# Side-chain choices for an antibody Fv against a DUF952 protein

A protein surface rich in acids, amides and exposed backbone is already well served by water. A binder has to replace the hydrogen bonds it displaces while making use of whatever nonpolar surface is available. This is the problem posed by a site on a DUF952 domain-containing protein from Dikarya, where polar helices and glycine-containing loops lie alongside a few aromatic rings.

Target sequence: MATQPSSPKVPTYVYKIIPSSAAPPNPLPDALPVSQLDQSSGFIHLSTAKQVPGTLKLFFTQEIEVYIARIPYAKVQEQITWEDAKGDQGEIGMEGIFPHLYNDLKLGKDEIESVVLCKREGKDVHWEDVMAKLSWLQY

Starting antibody Fv: VH: QVQLVQSGAEVKKPGASVKVSCKAFGYTFTKKDIHWVRQAPGQGLEWVGWIFPNNGYTRYAQKFQGRVTMTRDTSISTAYMELSRLRSDDTAVYYCARLIRSDYNRLDSWGQGTMVTVSS VL: DIQMTQSPSSVSASVGDRVTIACQASQYIDSYLNWYQQRPGKAPQLLIYAASTLQSGVPSRFSGSGSGTDFTLTINSLQPEDFATYYCQQHYNMLLTFGGGTKLEIK

Predicted structure:
């Protein structure tokens, strides 16, 4: 019987979920337009692979497609603070603790490795099921 | 209870620099943003910038970019604002204020203010 | 920058009066608007956030309304301690801006 280590593990990637109304251009610019949430927060909201399905479930309920941008953690890690929505710092992997990117709201070709368009057949198809089949969505 | 206590009044000559301190009490200093706001005599409130004490990240109003530096010392729960190359129109009361992060950010606690007078 | 315009710049009123103060944003800001009260010689104090939510301890004679670009602060039945300067402030982004202020004076 194998025991799992109790320490949280650093992710390989972090992700930005982008509504289809703000579809990223191809090729990517130096900086994408900044979402209203990020503008009012003063930092970029990101997710780990484990958090993407839950974020889609809670905040993208009416969308049938989204873009997801994959960002190598190593490229941005020195500018990331792991914290809850109120700015309370926590440990990677704890419930409600998200990667926040403090880099002057810059997210574009220098940060993003790749972008995928994710679709579901209708609003009744759960995003969690769609995301479970996406092998590109790696921790 | 939350309290922000600022350093005392300063009188400076044009061209000098001033550094105002803001010591936090009654909450965990590293968990809340600190904003700086000034008010010239008889005038309204003017935002200068903010610092997140946890990571030291700062943003400044464009008007002050290149002349202001905001820092903190987490070991003594103190934020600082330094303004260089002072001129007479920098004469103002300088406030620090704590920002509550939420869906609706707000400055819920303010220091008592520090008068900075710039005169020859 | 998002510019905030308050009107009037001053108003004279008597104890017991109802006063309204307007604040207009130069662009859409949703309900990301706060109101502050400042007595002479004192630091500002938070009065209302999210356009209409009273800060803890603020009397119910204060109310706020509006969204988008047009906002109103209303004081019902003015009291002597309400004679102060009032500022609106947006946080639609983290580059905060304040209105020019409205000075409320006793008639």
């Amino acid at each position: 019987m194998a025991t799992q280590p109790s320490s949280p593990k650093v992710p390989t990637y972090v992700y930005k979920i982008i509504p289809s109304s703000a579809a990223p251009p191809n090729p990517l610019p130096d900086a994408l337009p900044v979402s209203q949430l990020d503008q009012s927060s003063g930092f970029i909201h990101l997710s780990t692979a484990k958090q993407v399905p839950g974020t889609l479930k809670l905040f993208f309920t009416q969308e049938i497609e989204v873009y997801i941008a994959r960002i190598p953690y190593a490229k941005v890690q020195e500018q990331i603070t792991w914290e809850d929505a109120k700015g309370d710092q926590g440990e990677i992997g704890m419930e409600g603790i998200f990667p926040h990117l403090y880099n002057d709201l810059k997210l574009g070709k220098d940060e993003i490795e790749s972008v995928v368009l994710c679709k579901r057949e209708g609003k009744d198809v759960h995003w969690e099921d769609v995301m479970a089949k996406l092998s590109w969505l790696q921790y | 209870q939350v309290q922000l206590v600022q350093s005392g009044a300063e009188v400076k000559k044009p061209g000098a620099s001033v550094k105002v301190s803001c010591k936090a009490f009654g909450y965990t200093f590293t968990k809340k943003d600190i904003h700086w706001v000034r008010q010239a005599p008889g005038q309204g409130l003017e935002w200068v910038g903010w610092i997140f004490p946890n990571n030291g990240y700062t943003r400044y109003a464009q008007k002050f970019q290149g002349r202001v530096t905001m820092t903190r010392d987490t070991s003594i729960s103190t934020a600082y604002m330094e303004l260089s190359r002072l001129r007479s129109d920098d004469t103002a009361v300088y406030y620090c204020a704590r920002l509550i992060r939420s869906d609706y950010n707000r400055l819920d606690s303010w220091g008592q203010g520090t008068m900075v007078t710039v005169s020859s | 920058d998002i510019q905030m315009t308050q009107s009037p710049s001053s108003v004279s009123a008597s104890v017991g009066d109802r006063v309204t103060i307007a604040c207009q944003a130069s662009q859409y800001i949703d309900s990301y608007l706060n109101w502050y009260q400042q007595r002479p010689g004192k630091a500002p104090q938070l009065l209302i956030y999210a356009a209409s939510t009273l800060q803890s301890g603020v009397p119910s004679r204060f109310s706020g309304s509006g969204s988008g670009t047009d906002f109103t602060l209303t004081i019902n039945s003015l009291q002597p301690e309400d004679f102060a300067t009032y500022y609106c402030q947006q946080h639609y982004n983290m580059l905060l801006t304040f209105g020019g202020g409205t000075k409320l004076e006793i008639k």

All structures and effects on binding described here come from computation, not from measurement. Residues are numbered sequentially along each chain, without an antibody numbering scheme. Binder residues are marked VH or VL, and each mutant is built on and compared with the running best, initially the starting Fv.

## 1. VH N54S

VH Asn54, in CDR-H2, hydrogen-bonds to target Gln89. Shortening it to serine leaves predicted affinity about the same, and the starting Fv remains the running best. Serine still reaches Gln89, which suggests that either small polar side chain can supply this bond.

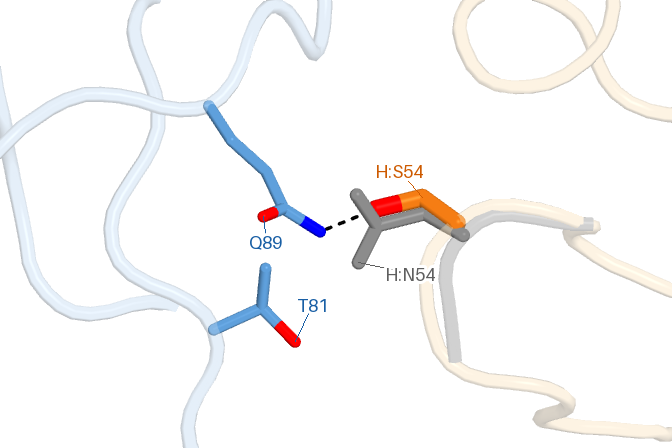
VH N54S beside target Thr81 and Gln89, with the old side chain in gray, the new one in orange and target residues in blue. The close-ups each come from a single predicted structure, whose polar contacts are dashed; the discussion ignores those that don't recur across predictions.

## 2. VH R101W / VL Y92S

VH Arg101, in CDR-H3, forms a salt bridge with target Glu83 and a hydrogen bond with Tyr102. VL Tyr92, in CDR-L3, lies against target Gln36 and hydrogen-bonds to it through both backbone and side chain. With tryptophan and serine in their respective places, computed binding drops sharply. The mutant cannot be placed reliably on the target. The lost charge, the lost tyrosine ring or both could be responsible.

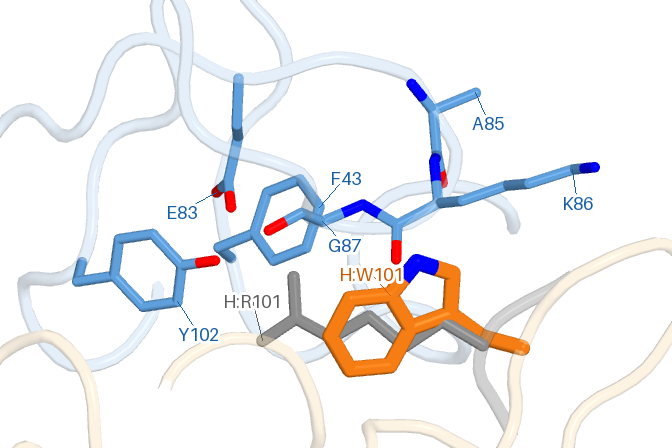
VH R101W, overlaid on the earlier design's pose, near target Phe43, Glu83 and Tyr102.

## 3. VH F52H

VH Phe52, in CDR-H2, rests against target Tyr102. Substituting histidine raises predicted affinity greatly, and this mutant becomes the running best.

Histidine keeps the ring contact and adds hydrogen bonds to target Glu83 and Tyr102. Its ring nitrogens probably satisfy polar groups that phenylalanine can only cover. The neighbours also adjust: VH Asn54 switches from target Gln89 to Glu83, while VH Arg101 trades its bonds to target Glu83 and Tyr102 for contacts with Phe43 and the Ser41 backbone.

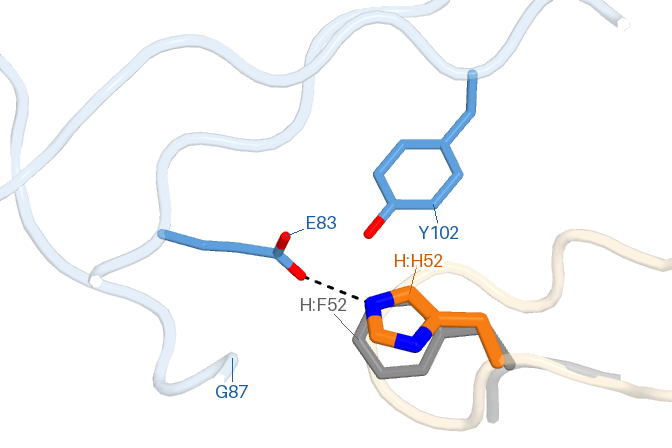
VH F52H with target Glu83, Gly87 and Tyr102.

## 4. VH Y57F / VL Y92T

VH Tyr57, in CDR-H2, leans on target Tyr102 and hydrogen-bonds to the backbone and side chain of Asp104. Phenylalanine removes its hydroxyl, while threonine at VL 92 removes the ring beside target Gln36. The pair is predicted to be severely damaging, and no dependable binding geometry emerges. Losing the bonds to Asp104 is a plausible cost, but it cannot be separated from the VL change.

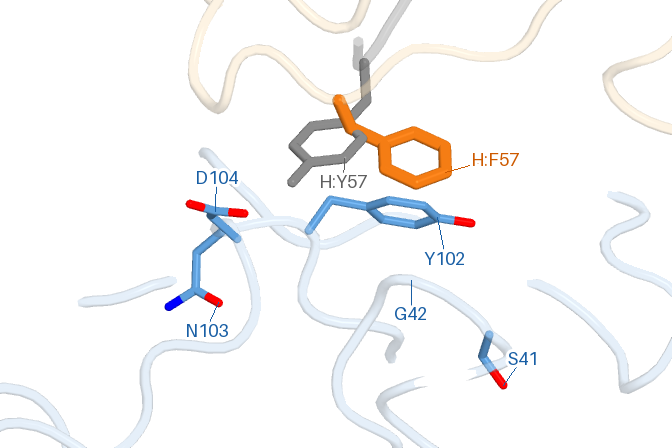
VH Y57F near target Tyr102, Asn103 and Asp104.

## 5. VH L107F / VL N93I

VH Leu107, in CDR-H3, has no persistent contact with the target, whereas VL Asn93, in CDR-L3, touches target Gln39. Changing them to phenylalanine and isoleucine sends computed binding up, and both substitutions are carried forward.

VH Phe107 still makes no lasting contact, and VL Ile93 still meets Gln39. Elsewhere, VH Arg101 regains its bonds to target Glu83 and Tyr102 and touches Gly87, as VH Asn54 releases Glu83. Isoleucine may fit the glutamine better, or phenylalanine may reposition CDR-H3, but neither can be credited alone.

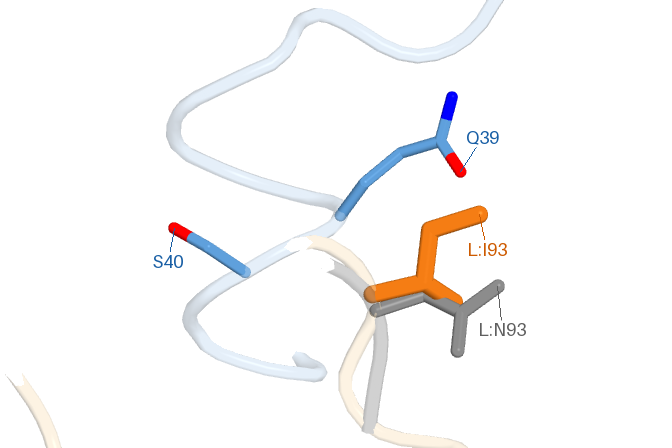
VL N93I beside target Gln39 and Ser40.

## 6. VH R101L

VH Arg101 now lies against target Phe43, Lys86 and Gly87 while bonding to Glu83 and Tyr102. With leucine here, the Fv is far less likely to bind, by the model, and its position on the target becomes uncertain. Leucine offers hydrocarbon surface but neither charge nor side-chain hydrogen bonds, so packing alone appears insufficient.

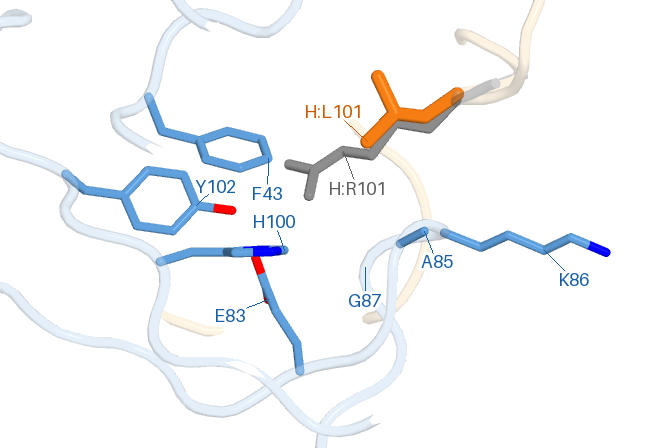
VH R101L, superimposed on the earlier design's pose, among target Phe43, Glu83, Lys86 and Tyr102.

## 7. VH N54E / VL I93V

VH Asn54, now hydrogen-bonded to the backbone of target Gly87, becomes glutamate. VL Ile93, against target Gln39, shrinks to valine. Predicted affinity falls, and neither substitution is kept. VH Glu54 touches target Gln89 but lacks the backbone bond, and VL Val93 stays on Gln39. Negative charge near target Glu83 and Asp88 may be unfavorable, although the smaller valine could also contribute.

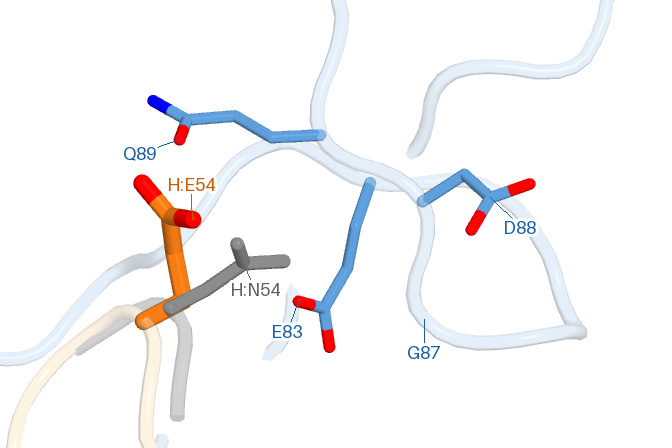
VH N54E with target Glu83, Gly87, Asp88 and Gln89.

## 8. VL Y92D

In the running best, VL Tyr92 holds target Gln36 and also shares a main-chain hydrogen bond with Ser40. Computed binding goes down steeply when aspartate replaces it, leaving no trustworthy complex to inspect. This single substitution shows that the position matters in its own right. A short, charged side chain presumably cannot reproduce the broad contact of tyrosine with Gln36.

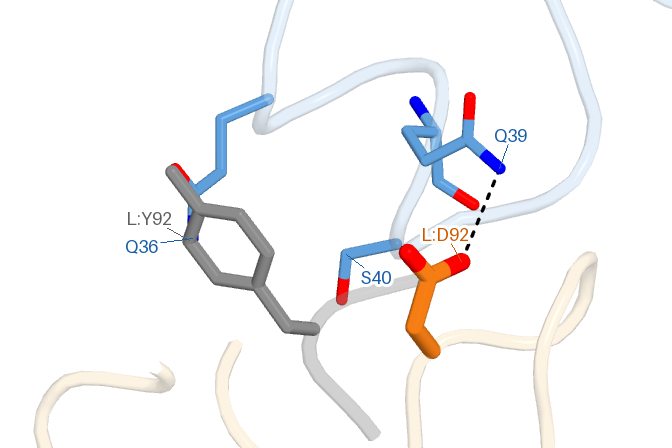
VL Y92D near target Gln36, Gln39 and Ser40.

## 9. VH N54Y

VH Asn54, with its hydrogen bond to the target Gly87 backbone, is replaced by tyrosine. The substitution is predicted to be advantageous and joins the running best. The hydrogen bond disappears, and the ring settles against target Thr81 and Gln89. Broader surface contact seems to outweigh the lost bond, consistent with the lack of any gain from serine.

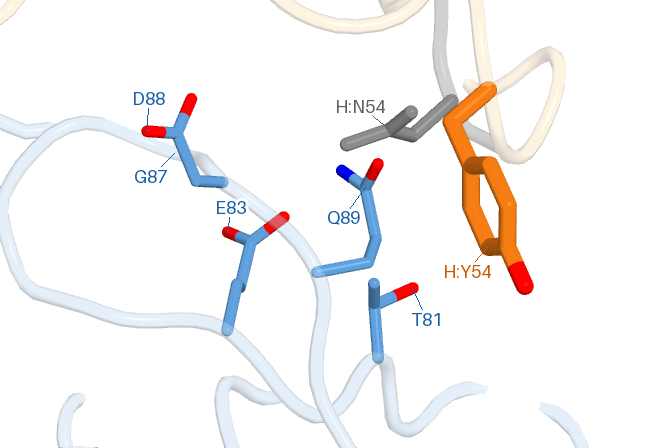
VH N54Y beside target Thr81, Gly87 and Gln89.

## 10. VL I93T

VL Ile93 sits against target Gln39. Threonine is similarly branched, but smaller and polar. Predicted affinity falls, so isoleucine stays. Threonine still touches Gln39, and VL Tyr92 even gains a main-chain bond to target Ser40, so the contacts do not explain the decline. A preference for greater nonpolar bulk would fit both this result and the paired substitutions at this position.

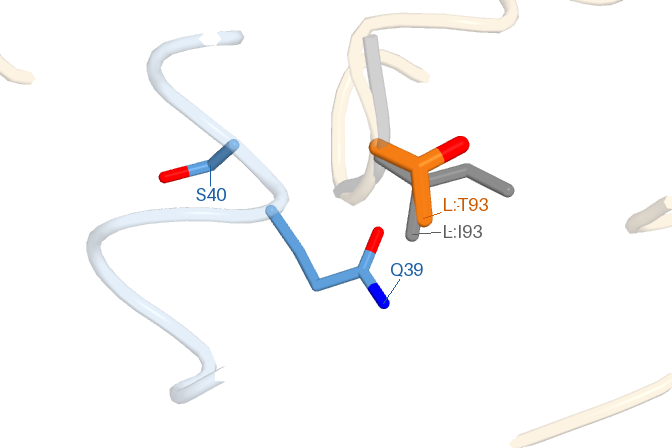
VL I93T with target Gln39 and Ser40.

## 11. VH R101Q

Glutamine, a neutral amide, replaces VH Arg101, the partner of target Glu83 and Tyr102. The change is predicted to be highly damaging, and the model settles on no convincing complex. Glutamine can donate hydrogen bonds, so polarity alone seems inadequate without the charge or reach of arginine.

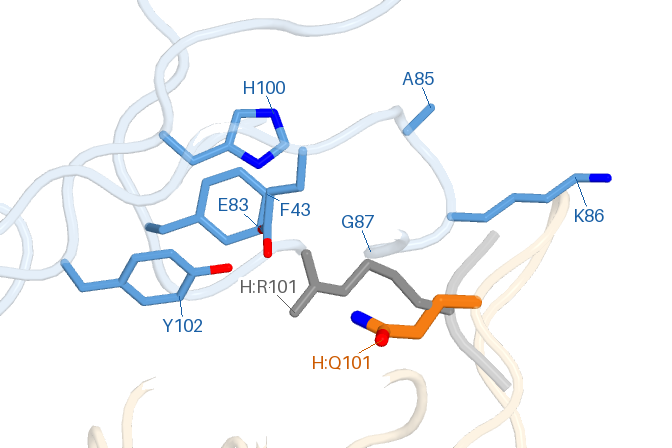
VH R101Q, overlaid on the earlier design's pose, near target Phe43, Glu83 and Tyr102.

## 12. VH R101L

Leucine again replaces VH Arg101, this time with VH Tyr54 present. The arginine has the same target partners as before: Phe43, Glu83, Lys86, Gly87 and Tyr102. Computed binding plunges, with no reliable geometry. The added tyrosine apparently cannot compensate for losing the arginine's interactions.

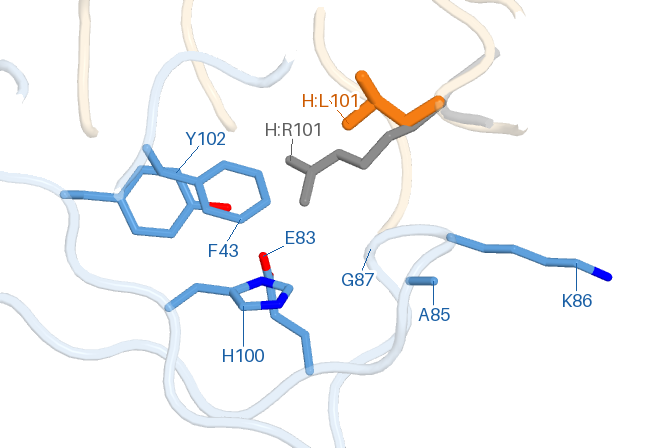
VH R101L, placed on the earlier design's pose, with target Glu83, Gly87, His100 and Tyr102.

## 13. VH N55L / VL Y92N

VH Asn55, in CDR-H2, hydrogen-bonds to target Thr81 and becomes leucine. VL Tyr92, the partner of target Gln36, becomes asparagine. By the model, this mutant is much less likely to bind, and its contacts cannot be assigned with confidence. Given the aspartate result, losing the tyrosine may be enough, which leaves the importance of VH Asn55 unresolved.

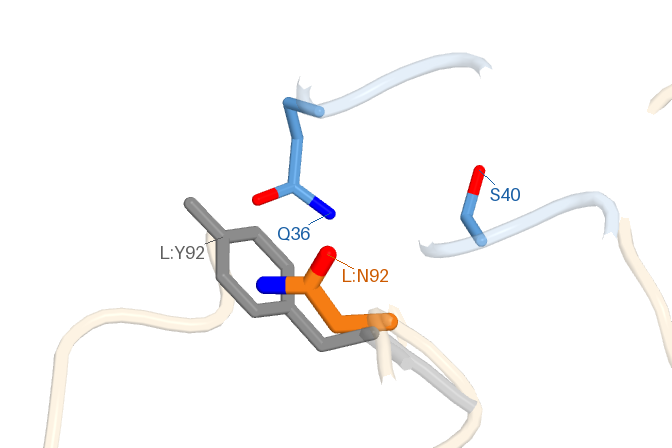
VL Y92N, superimposed on the earlier design's pose, beside target Gln36 and Ser40.

## 14. VH W50L

VH Trp50, in CDR-H2, covers target Gly42. Exchanging it for leucine lowers predicted affinity, and tryptophan is retained. Leucine makes no sustained contact with the target. Because glycine has no side chain to extend toward the binder, a large ring is probably needed to span the gap.

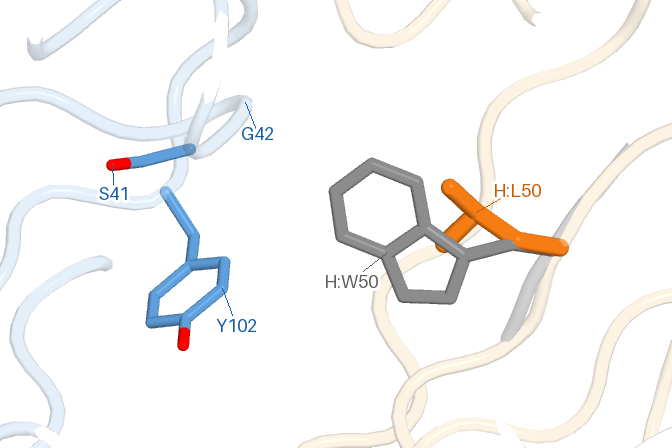
VH W50L near target Ser41, Gly42 and Tyr102.

## What this target wants from a binder

The best design overall is mutant 9, which carries VH F52H/N54Y/L107F and VL N93I. Its computed binding is far above that of the starting Fv, and its interface is predicted with confidence.

Final sequence: VH: QVQLVQSGAEVKKPGASVKVSCKAFGYTFTKKDIHWVRQAPGQGLEWVGWIHPYNGYTRYAQKFQGRVTMTRDTSISTAYMELSRLRSDDTAVYYCARLIRSDYNRFDSWGQGTMVTVSS VL: DIQMTQSPSSVSASVGDRVTIACQASQYIDSYLNWYQQRPGKAPQLLIYAASTLQSGVPSRFSGSGSGTDFTLTINSLQPEDFATYYCQQHYIMLLTFGGGTKLEIK

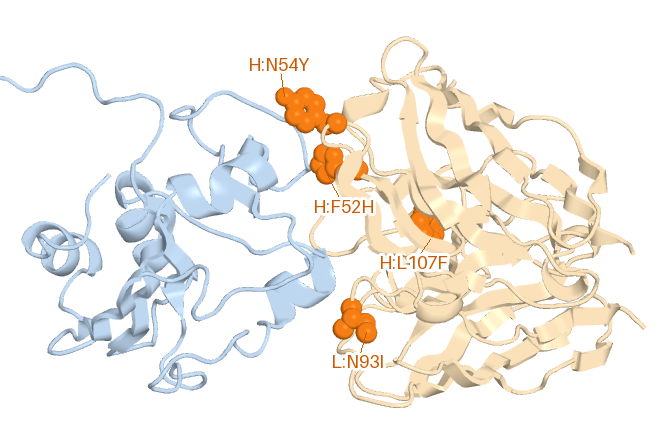
The final complex, with the target in pale blue, the binder in pale orange and side chains that differ from the start as orange spheres.

The predictions favor a polar core around target Glu83 and Tyr102, with a long, positive arginine at VH 101 and a hydrogen-bonding histidine ring at VH 52. They also favor tyrosine at VL 92, against target Gln36. VH Tyr57 and VH Asn55 bond to target Asp104 and Thr81, respectively, and are sensible to retain, although neither is varied alone.

Around this core, the model prefers substantial packing surfaces: tryptophan at VH 50 over target Gly42, tyrosine at VH 54 against target Thr81 and Gln89, and isoleucine at VL 93 on target Gln39. The separate contribution of VH Phe107 remains unknown.

The predictions argue most strongly against neutral replacements at VH 101 and small polar or acidic ones at VL 92. They also disfavor a purely nonpolar ring at VH 52, smaller side chains at VH 50 and VL 93 and, less certainly, an acid at VH 54.